Substitutions in a minibinder against a Flavobacteriaceae metalloendopeptidase

Target metalloendopeptidase (possibly a single domain): MKEIKVKNNRLISFSRKSDLEKAERVRKLIQEVVNDEHFRNEILNADFKDRRFVDENNNTTDINDNEIILQKIISGKEQYTGEKEDFEWDLRVTLYRSLTSEIGHRSRETIFTKKKKFRNMSERYIASHWIHEYMHVIGFTHDYKRTNIRPYSIPYLVGTIASNTLETKDYDFLT

Starting minibinder, 67 residues: QDPPLGDLDPGSPTALPEFLTMYKSVLKDAKAATDKQQKKNYKEALEALDDMRKQILKKQAELAAQQ

Predicted structure:
């Protein structure tokens, strides 16, 4: 199965050396999990209840084949950069300051992560957040409101699968 | 326990206030940047924020028209 290369392509407002060091550790965790056979098998077997894919022309389709979903994830084809399928995830992250409780957002090719949350949350949590937002960069979507379906959308469920996979790998390593 | 993941709801009454907070934060850092590559990177980030603003305004207008 094709290996995905994960790059911190653009890091904005990582003003401390420790921010950059943490971003590199998060990048390594993302690279580890997205190439993990368990992660990929969980995606293939997942019961996605929201399978919407939105292309750059705002055309929405439902992807009913989990192999196609996985191939879109592995290919790293981004909606907003014109890049070909190169099996590379280019993470473009901007830290920002806010008093809200949310961790972050995505617009176009850019992941916006709240600076205080980035600094204070676990690397596993940040990795799950960046993977979730990167699913939007690929073209997957979910309900904005909390619905019974939203946890089973592609961005949410793939993020959860990633977090669980990272937790299992860390536990197996330590034992 | 990790906190829940969140995305901006463009139809929310808090969407524009939150966008403005993000925009002010990024703009402040962009104005302080002295490196040419960083200035270009901030321009791209601000363009992504402008797209977010457009999506919020479009959704708010759609919701207003439904009343």
């Amino acid at each position: 199965m094709k290996e995905i290369k994960v790059k911190n392509n653009r890091l904005i407002s990582f003003s401390r050396k420790s921010d950059l060091e943490k971003a590199e550790r998060v990048r390594k965790l993302i690279q580890e999990v997205v190439n993990d056979e368990h992660f990929r098998n969980e995606i293939l077997n997942a019961d996605f209840k929201d399978r919407r894919f939105v292309d750059e022309n705002n055309n929405t389709t439902d992807i009913n084949d989990n192999e196609i979903i996985l191939q879109k994830i592995i290919s790293g084809k981004e909606q907003y950069t014109g890049e070909k399928e190169d099996f590379e995830w280019d993470l473009r992250v901007t830290l920002y300051r806010s008093l809200t409780s949310e961790i972050g957002h995505r617009s176009r090719e850019t992941i916006f992560t709240k600076k205080k949350k980035f600094r204070n949350m676990s690397e596993r949590y940040i990795a799950s957040h960046w993977i979730h937002e990167y699913m939007h960069v690929i073209g997957f979507t979910h309900d904005y409101k909390r619905t019974n379906i939203r946890p089973y959308s592609i961005p949410y469920l793939v993020g959860t699968i990633a977090s669980n996979t990272l937790e299992t790998k860390d536990y197996d390593f330590l034992t | 326990q990790d906190p829940p993941l969140g995305d901006l709801d463009p139809g929310s009454p808090t969407a524009l206030p939150e966008f403005l907070t993000m925009y002010k934060s990024v703009l402040k850092d962009a104005k302080a940047a002295t490196d040419k590559q960083q200035k270009k990177n901030y321009k791209e980030a601000l363009e992504a924020l402008d797209d977010m603003r457009k999506q919020i305004l479009k959704k708010q207008a759609e919701l207003a028209a439904q009343q």

In the starting model, the binder's N-terminal loop lay near target His132, Glu133, His136 and His142. Its first helix ran along target Thr94 to His105, and its second met Arg10, Ile12, Ser107 and Phe112. All structures and binding effects described here come from computation, and none was measured. Each variant was built on, and compared with, the best design so far, called the incumbent.

With p.Glu18Arg, in the first helix, predicted binding was improved. Glu18 had touched target Thr100 and hydrogen-bonded to His105, but it sat close to the like charge of Glu102. Arg18 formed a salt bridge with that glutamate instead, and turning repulsion into attraction probably explained the gain. This variant became the incumbent.

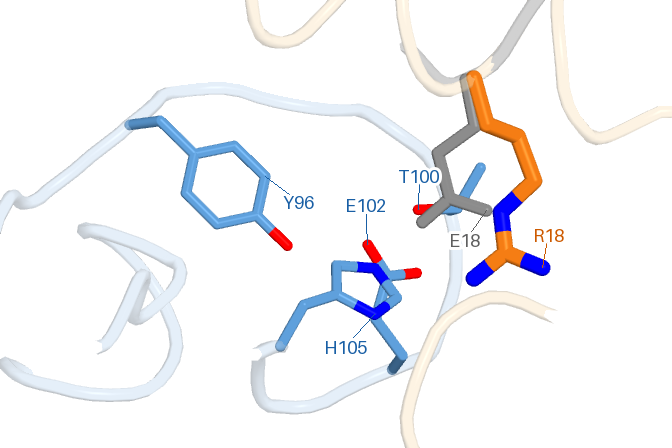
The p.Glu18Arg site with target Thr100, Glu102 and His105; in the close-ups, old side chains are gray, new ones orange and target residues blue. These views use one predicted model apiece and draw its polar contacts as dashes; a bond that most other predictions lack is treated as absent in the text.

Combining p.Gln1Ala in the loop with p.Ser25Ile and p.Asp29Thr in the first helix was predicted to diminish binding greatly, and no reliable complex emerged. Gln1 had no lasting target contact, but Ser25 had hydrogen-bonded to target Arg97, while Asp29 had paired with Arg97 and Ser13. Isoleucine lacks the hydroxyl and threonine the charge, so this polar cluster may have failed, although no single substitution could be blamed.

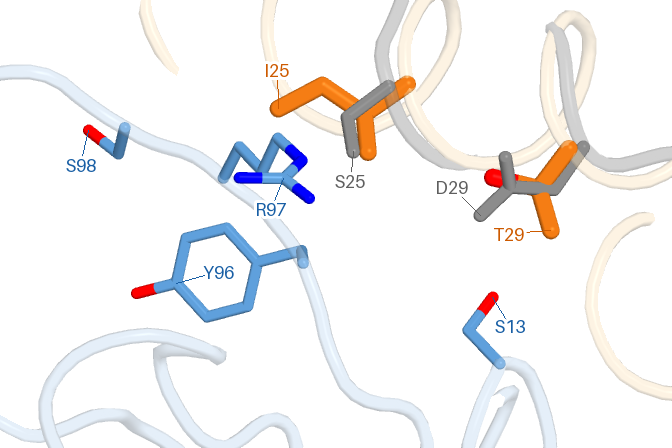
Substitutions p.Ser25Ile and p.Asp29Thr beside target Ser13, Tyr96, Arg97 and Ser98.

The loop substitution p.Pro4Glu reduced predicted binding. Pro4 had made no persistent contact, and Glu4 only grazed target Ile103 and Arg146. The loop may have given up the rigidity of proline without finding a firm partner for the new charge.

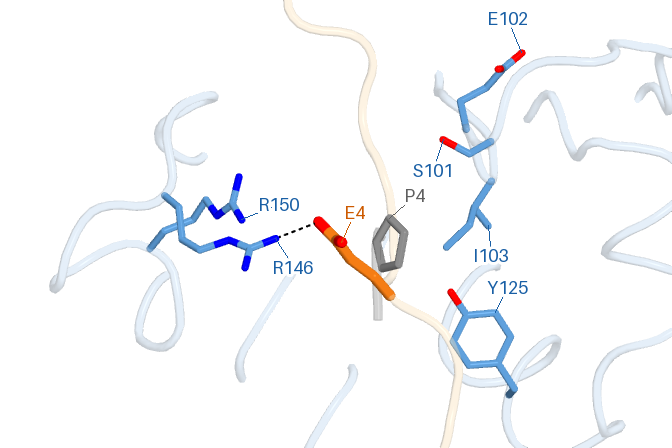
Position 4 in p.Pro4Glu, with target residues including Ile103, Arg146 and Arg150.

Predicted binding was also reduced by p.Leu8Ile, further along the loop. Both isomers rested against target His105, and Ile8 added a backbone hydrogen bond to it. Binder Leu5 and Val26 gained contacts too, so the contacts did not account for the decline.

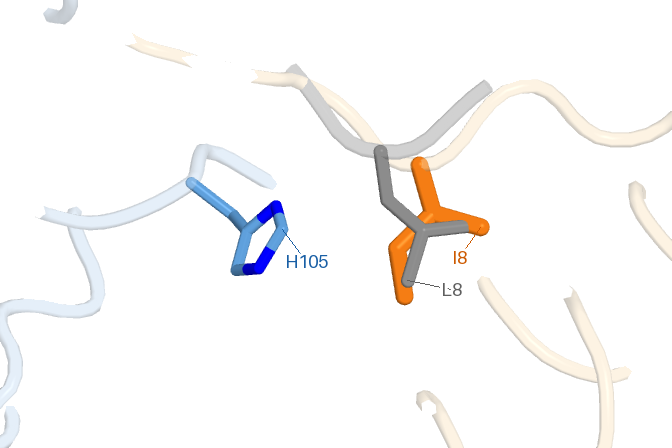
The p.Leu8Ile substitution next to target His105.

At the neighboring position, p.Asp9Ile sharply reduced predicted binding. Asp9 had leaned on target Tyr144, whereas the variant could not be placed on the target with confidence. Aspartate often stabilizes turns, and a branched hydrophobic residue may have disturbed the shape of the loop.

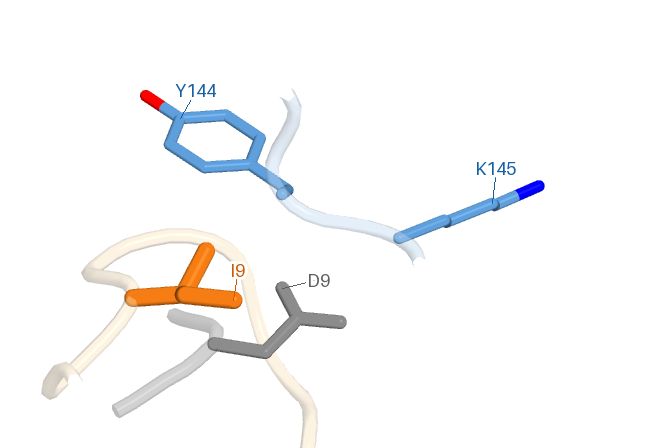
The p.Asp9Ile substitution near target Tyr144 and Lys145.

Together, p.Asp9Trp, p.Val26Leu and p.Ala45Val were predicted to diminish binding severely, leaving the binder's position uncertain. Besides replacing the aspartate against target Tyr144, they enlarged a residue in each helix; Val26 and Ala45 had both lightly brushed target Thr94 and Phe112. Crowding there was possible, but given the p.Asp9Ile result, losing Asp9 might have sufficed.

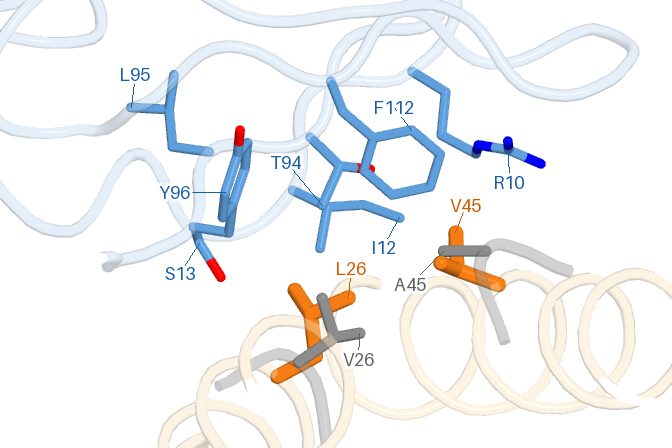
Substitutions p.Val26Leu and p.Ala45Val facing target Ile12, Thr94, Tyr96 and Phe112.

Shortening the N-terminal side chain through p.Gln1Asn reduced predicted binding. Neither amide engaged the target steadily. Elsewhere, binder Asp7 picked up target His142 and Met52 picked up His105, which left the result unexplained.

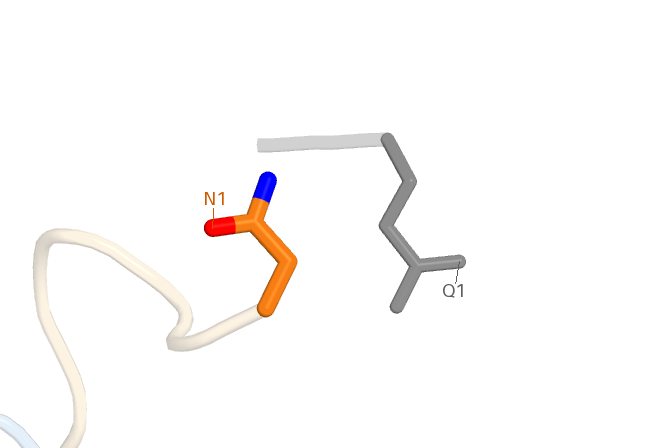
The p.Gln1Asn site, with the old binder superposed on the new pose and no target residue near enough to draw.

For p.Leu49Lys, in the second helix, predicted binding was greatly reduced. Leu49 had nestled against target Phe112, and with lysine no dependable binding mode was found. A flexible, charged side chain was probably a poor replacement for a compact hydrophobic one at this aromatic patch.

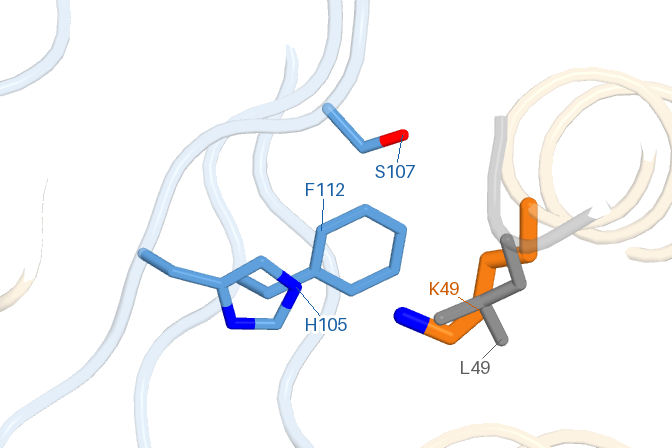
The p.Leu49Lys substitution with target His105, Ser107 and Phe112.

One helical turn along, p.Met52Val was predicted to diminish binding markedly. Met52 had lain against target Ser107, while the valine variant yielded no trustworthy complex. Valine is shorter and less favorable in a helix, and either property could have mattered.

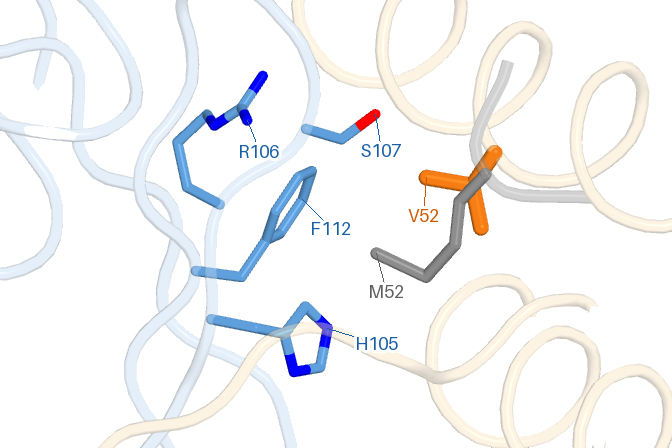
The p.Met52Val substitution beside target His105, Arg106, Ser107 and Phe112.

The set of p.Leu5Gln, p.Leu8Ile and p.Asn41Arg was predicted to boost binding greatly. Leu5 had offered only a backbone hydrogen bond to target His132. Gln5 fitted among Ile103, His129, His132 and Tyr156, hydrogen-bonding to His129 and, through its backbone, to Tyr156; a polar amide plausibly suited this histidine-lined pocket. Ile8 stayed on His105, and binder Pro3 gained contacts with Glu102, Ile103 and Lys117. In the second helix, Arg41 kept the contacts of Asn41 with target Arg10 and Ile12 and also reached the backbone of Asn9.

Since p.Leu8Ile alone had been unfavorable, the other substitutions were the likelier contributors, but their shares were not separated. All three passed into the new incumbent.

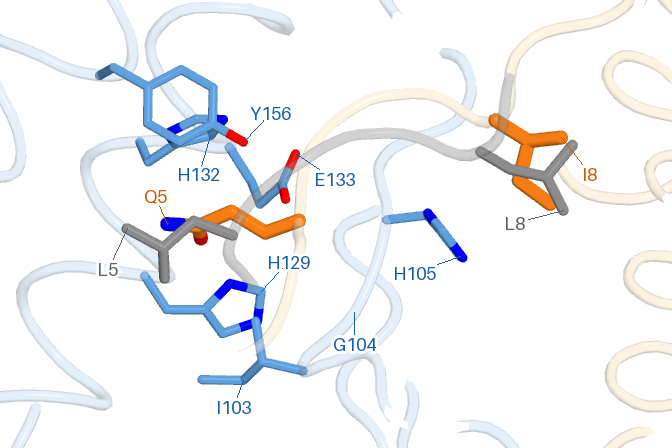
Substitutions p.Leu5Gln and p.Leu8Ile with target Ile103, His105, His129, His132 and Tyr156.

Reversing a loop charge with p.Asp7Lys strongly reduced predicted binding. In the incumbent, Asp7 formed a salt bridge with target Arg106, despite lying near Glu133. Lys7 instead hydrogen-bonded to Thr141 and the His142 backbone and touched Tyr144, while binder Pro3 lost its recently gained contacts. The pairing with Arg106 apparently mattered more than relief from the nearby negative charge.

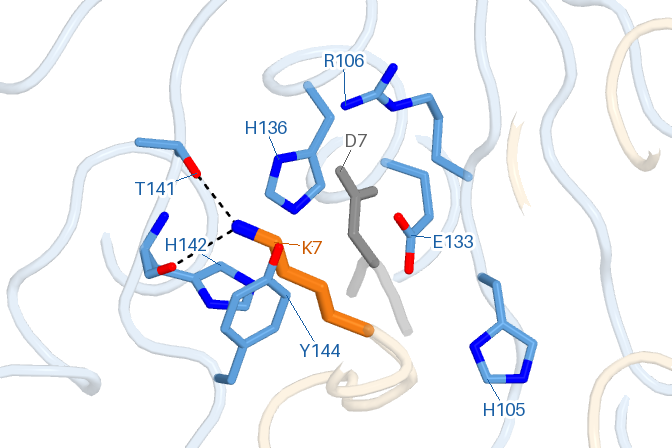
The p.Asp7Lys substitution among target Arg106, Glu133, Thr141, His142 and Tyr144.

Predicted binding was much reduced with p.Leu49Met. Methionine still touched target Phe112, but binder Ala45 lost contact with Thr94 and Ala48 with Phe112. Taken with the lysine result, this suggested that hydrophobicity alone was insufficient and that the branched shape of leucine helped seat the helix.

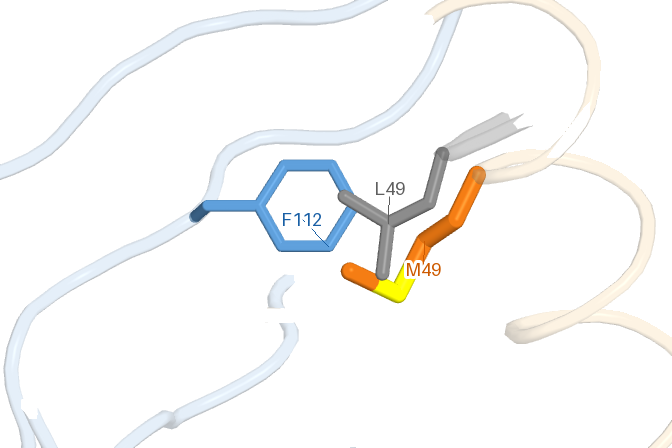
The p.Leu49Met substitution against target Phe112.

In the first helix, p.Lys28Pro was predicted to diminish binding. It removed a positive charge close to target Arg97, and Pro28 made no regular contact of its own. However, binder Ser25 lost its backbone hydrogen bond to Arg97 and Asp29 lost its salt bridge. Proline cannot donate a helical hydrogen bond, so it probably distorted the turn carrying these residues.

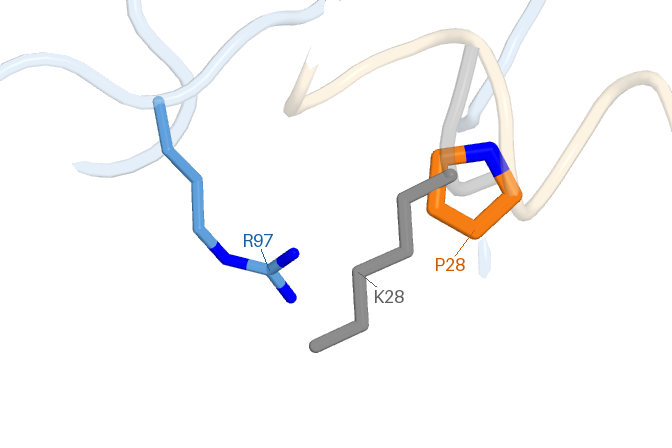
The p.Lys28Pro substitution near target Arg97.

Introduced into the current incumbent, p.Pro4Glu improved predicted binding. Pro4 by now rested on target Glu102 and shared a backbone hydrogen bond with Ile103. Glu4 kept both and added a salt bridge to Arg150, while binder Asp2 gained one to Arg146. The same substitution had been unfavorable when position 4 had no steady contact, so the repositioned loop seemed to have brought the carboxylate within reach of a partner. This variant became the incumbent.

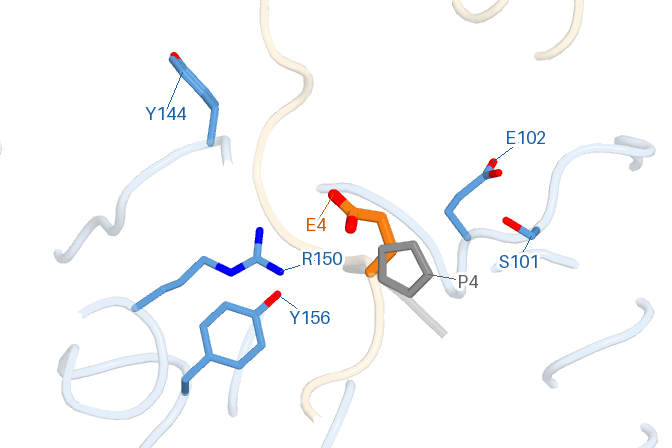
Position 4 in p.Pro4Glu, with target residues including Glu102, Tyr144, Arg150 and Tyr156.

Trimming one methylene with p.Gln5Asn greatly reduced predicted binding. Asn5 retained only the contact with target Tyr156, giving up Ile103, His132 and the hydrogen bond to His129. Binder Gly6 and Asp7 found new partners, but Gly6 lost its hydrogen bonds to His105 and Glu133, and Asp7 its salt bridge to Arg106. The amide apparently needed the reach of glutamine to hold the loop in place.

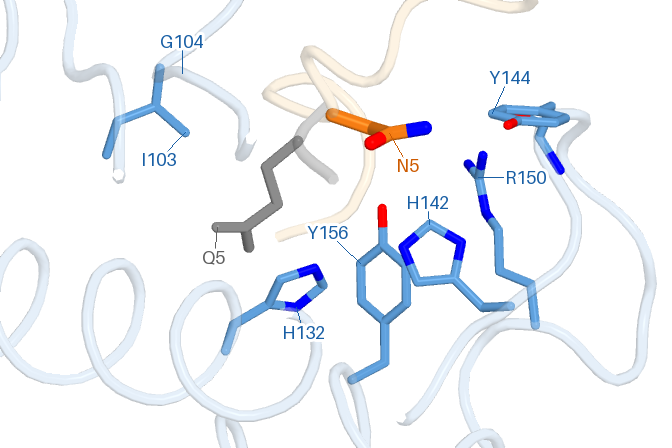
The p.Gln5Asn substitution with target residues including Ile103, His132 and Tyr156.

The first-helix substitution p.Asp29Gln was predicted to diminish binding. Asp29 had hydrogen-bonded to target Ser13 and formed a salt bridge with Arg97, whereas neutral Gln29 merely skimmed Ser13 and Lys115. Binder Arg18 and Ser25 each lost a hydrogen bond as well, consistent with the short carboxylate anchoring this helix.

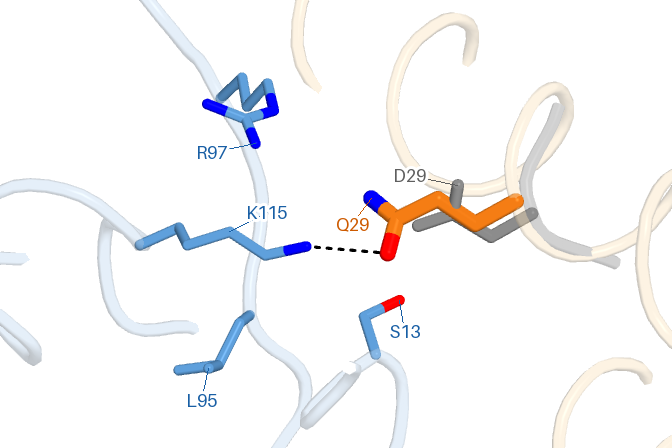
The p.Asp29Gln substitution near target Ser13, Arg97 and Lys115.

With p.Met52Glu, predicted binding was heavily reduced. Glu52 kept the methionine's contact with target Ser107 and added hydrogen bonds to Ser107 and His105, while binder Asp51 gained a salt bridge to Arg108. Yet Gly6 and Arg18 lost their hydrogen bonds to His105, and Asp2 its salt bridge to Arg146. The carboxylate may have competed for His105 and been costly to bury. As valine had also fared badly, a long, uncharged side chain seemed to fit best.

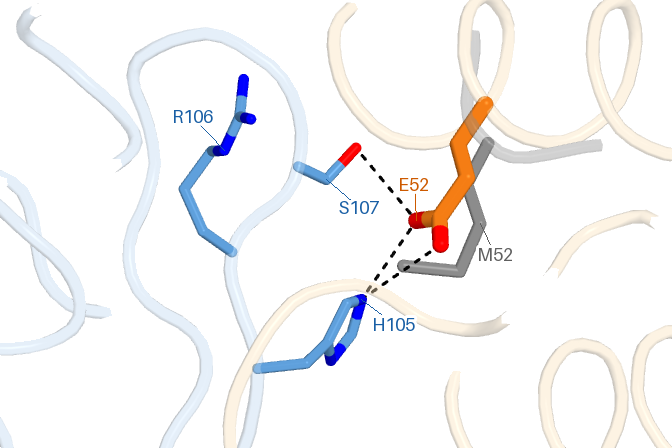
The p.Met52Glu substitution beside target His105, Arg106 and Ser107.

The best design overall carried p.Pro4Glu, p.Leu5Gln, p.Leu8Ile, p.Glu18Arg and p.Asn41Arg. Its interface was modelled with confidence, and its predicted binding was greatly improved over the start.

Final sequence: QDPEQGDIDPGSPTALPRFLTMYKSVLKDAKAATDKQQKKRYKEALEALDDMRKQILKKQAELAAQQ

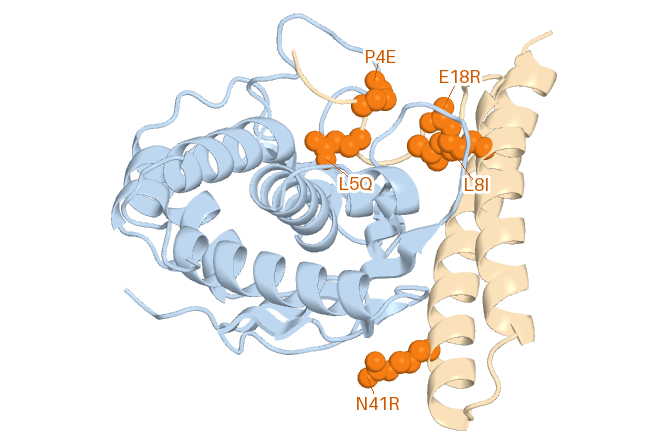
The whole final complex, with the target pale blue, the binder pale orange and side chains that differ from the start as orange spheres.

For this target, the predictions favored a binder loop held by well-placed polar side chains: glutamine at position 5 reaching target His129, Asp7 paired with Arg106, and Asp9 against Tyr144. Acidic residues at positions 2 and 4 met target Arg146 and Arg150, although Glu4 helped only once the loop lay along Ile103. On the first helix, they favored arginine at position 18 opposite target Glu102 and Asp29 at Arg97, which Ser25 also bonded. On the second, they favored leucine at position 49 against target Phe112 and methionine at 52 against Ser107. Ile8 and Arg41 were retained without evidence of individual benefit.

The predictions argued against a shorter amide at binder position 5, a positive charge at 7, hydrophobic replacements at 9, proline at 28 and loss of the charge at 29. Even conservative exchanges at 49 and 52 were poorly tolerated, and new hydrogen bonds did not compensate when established contacts were lost elsewhere.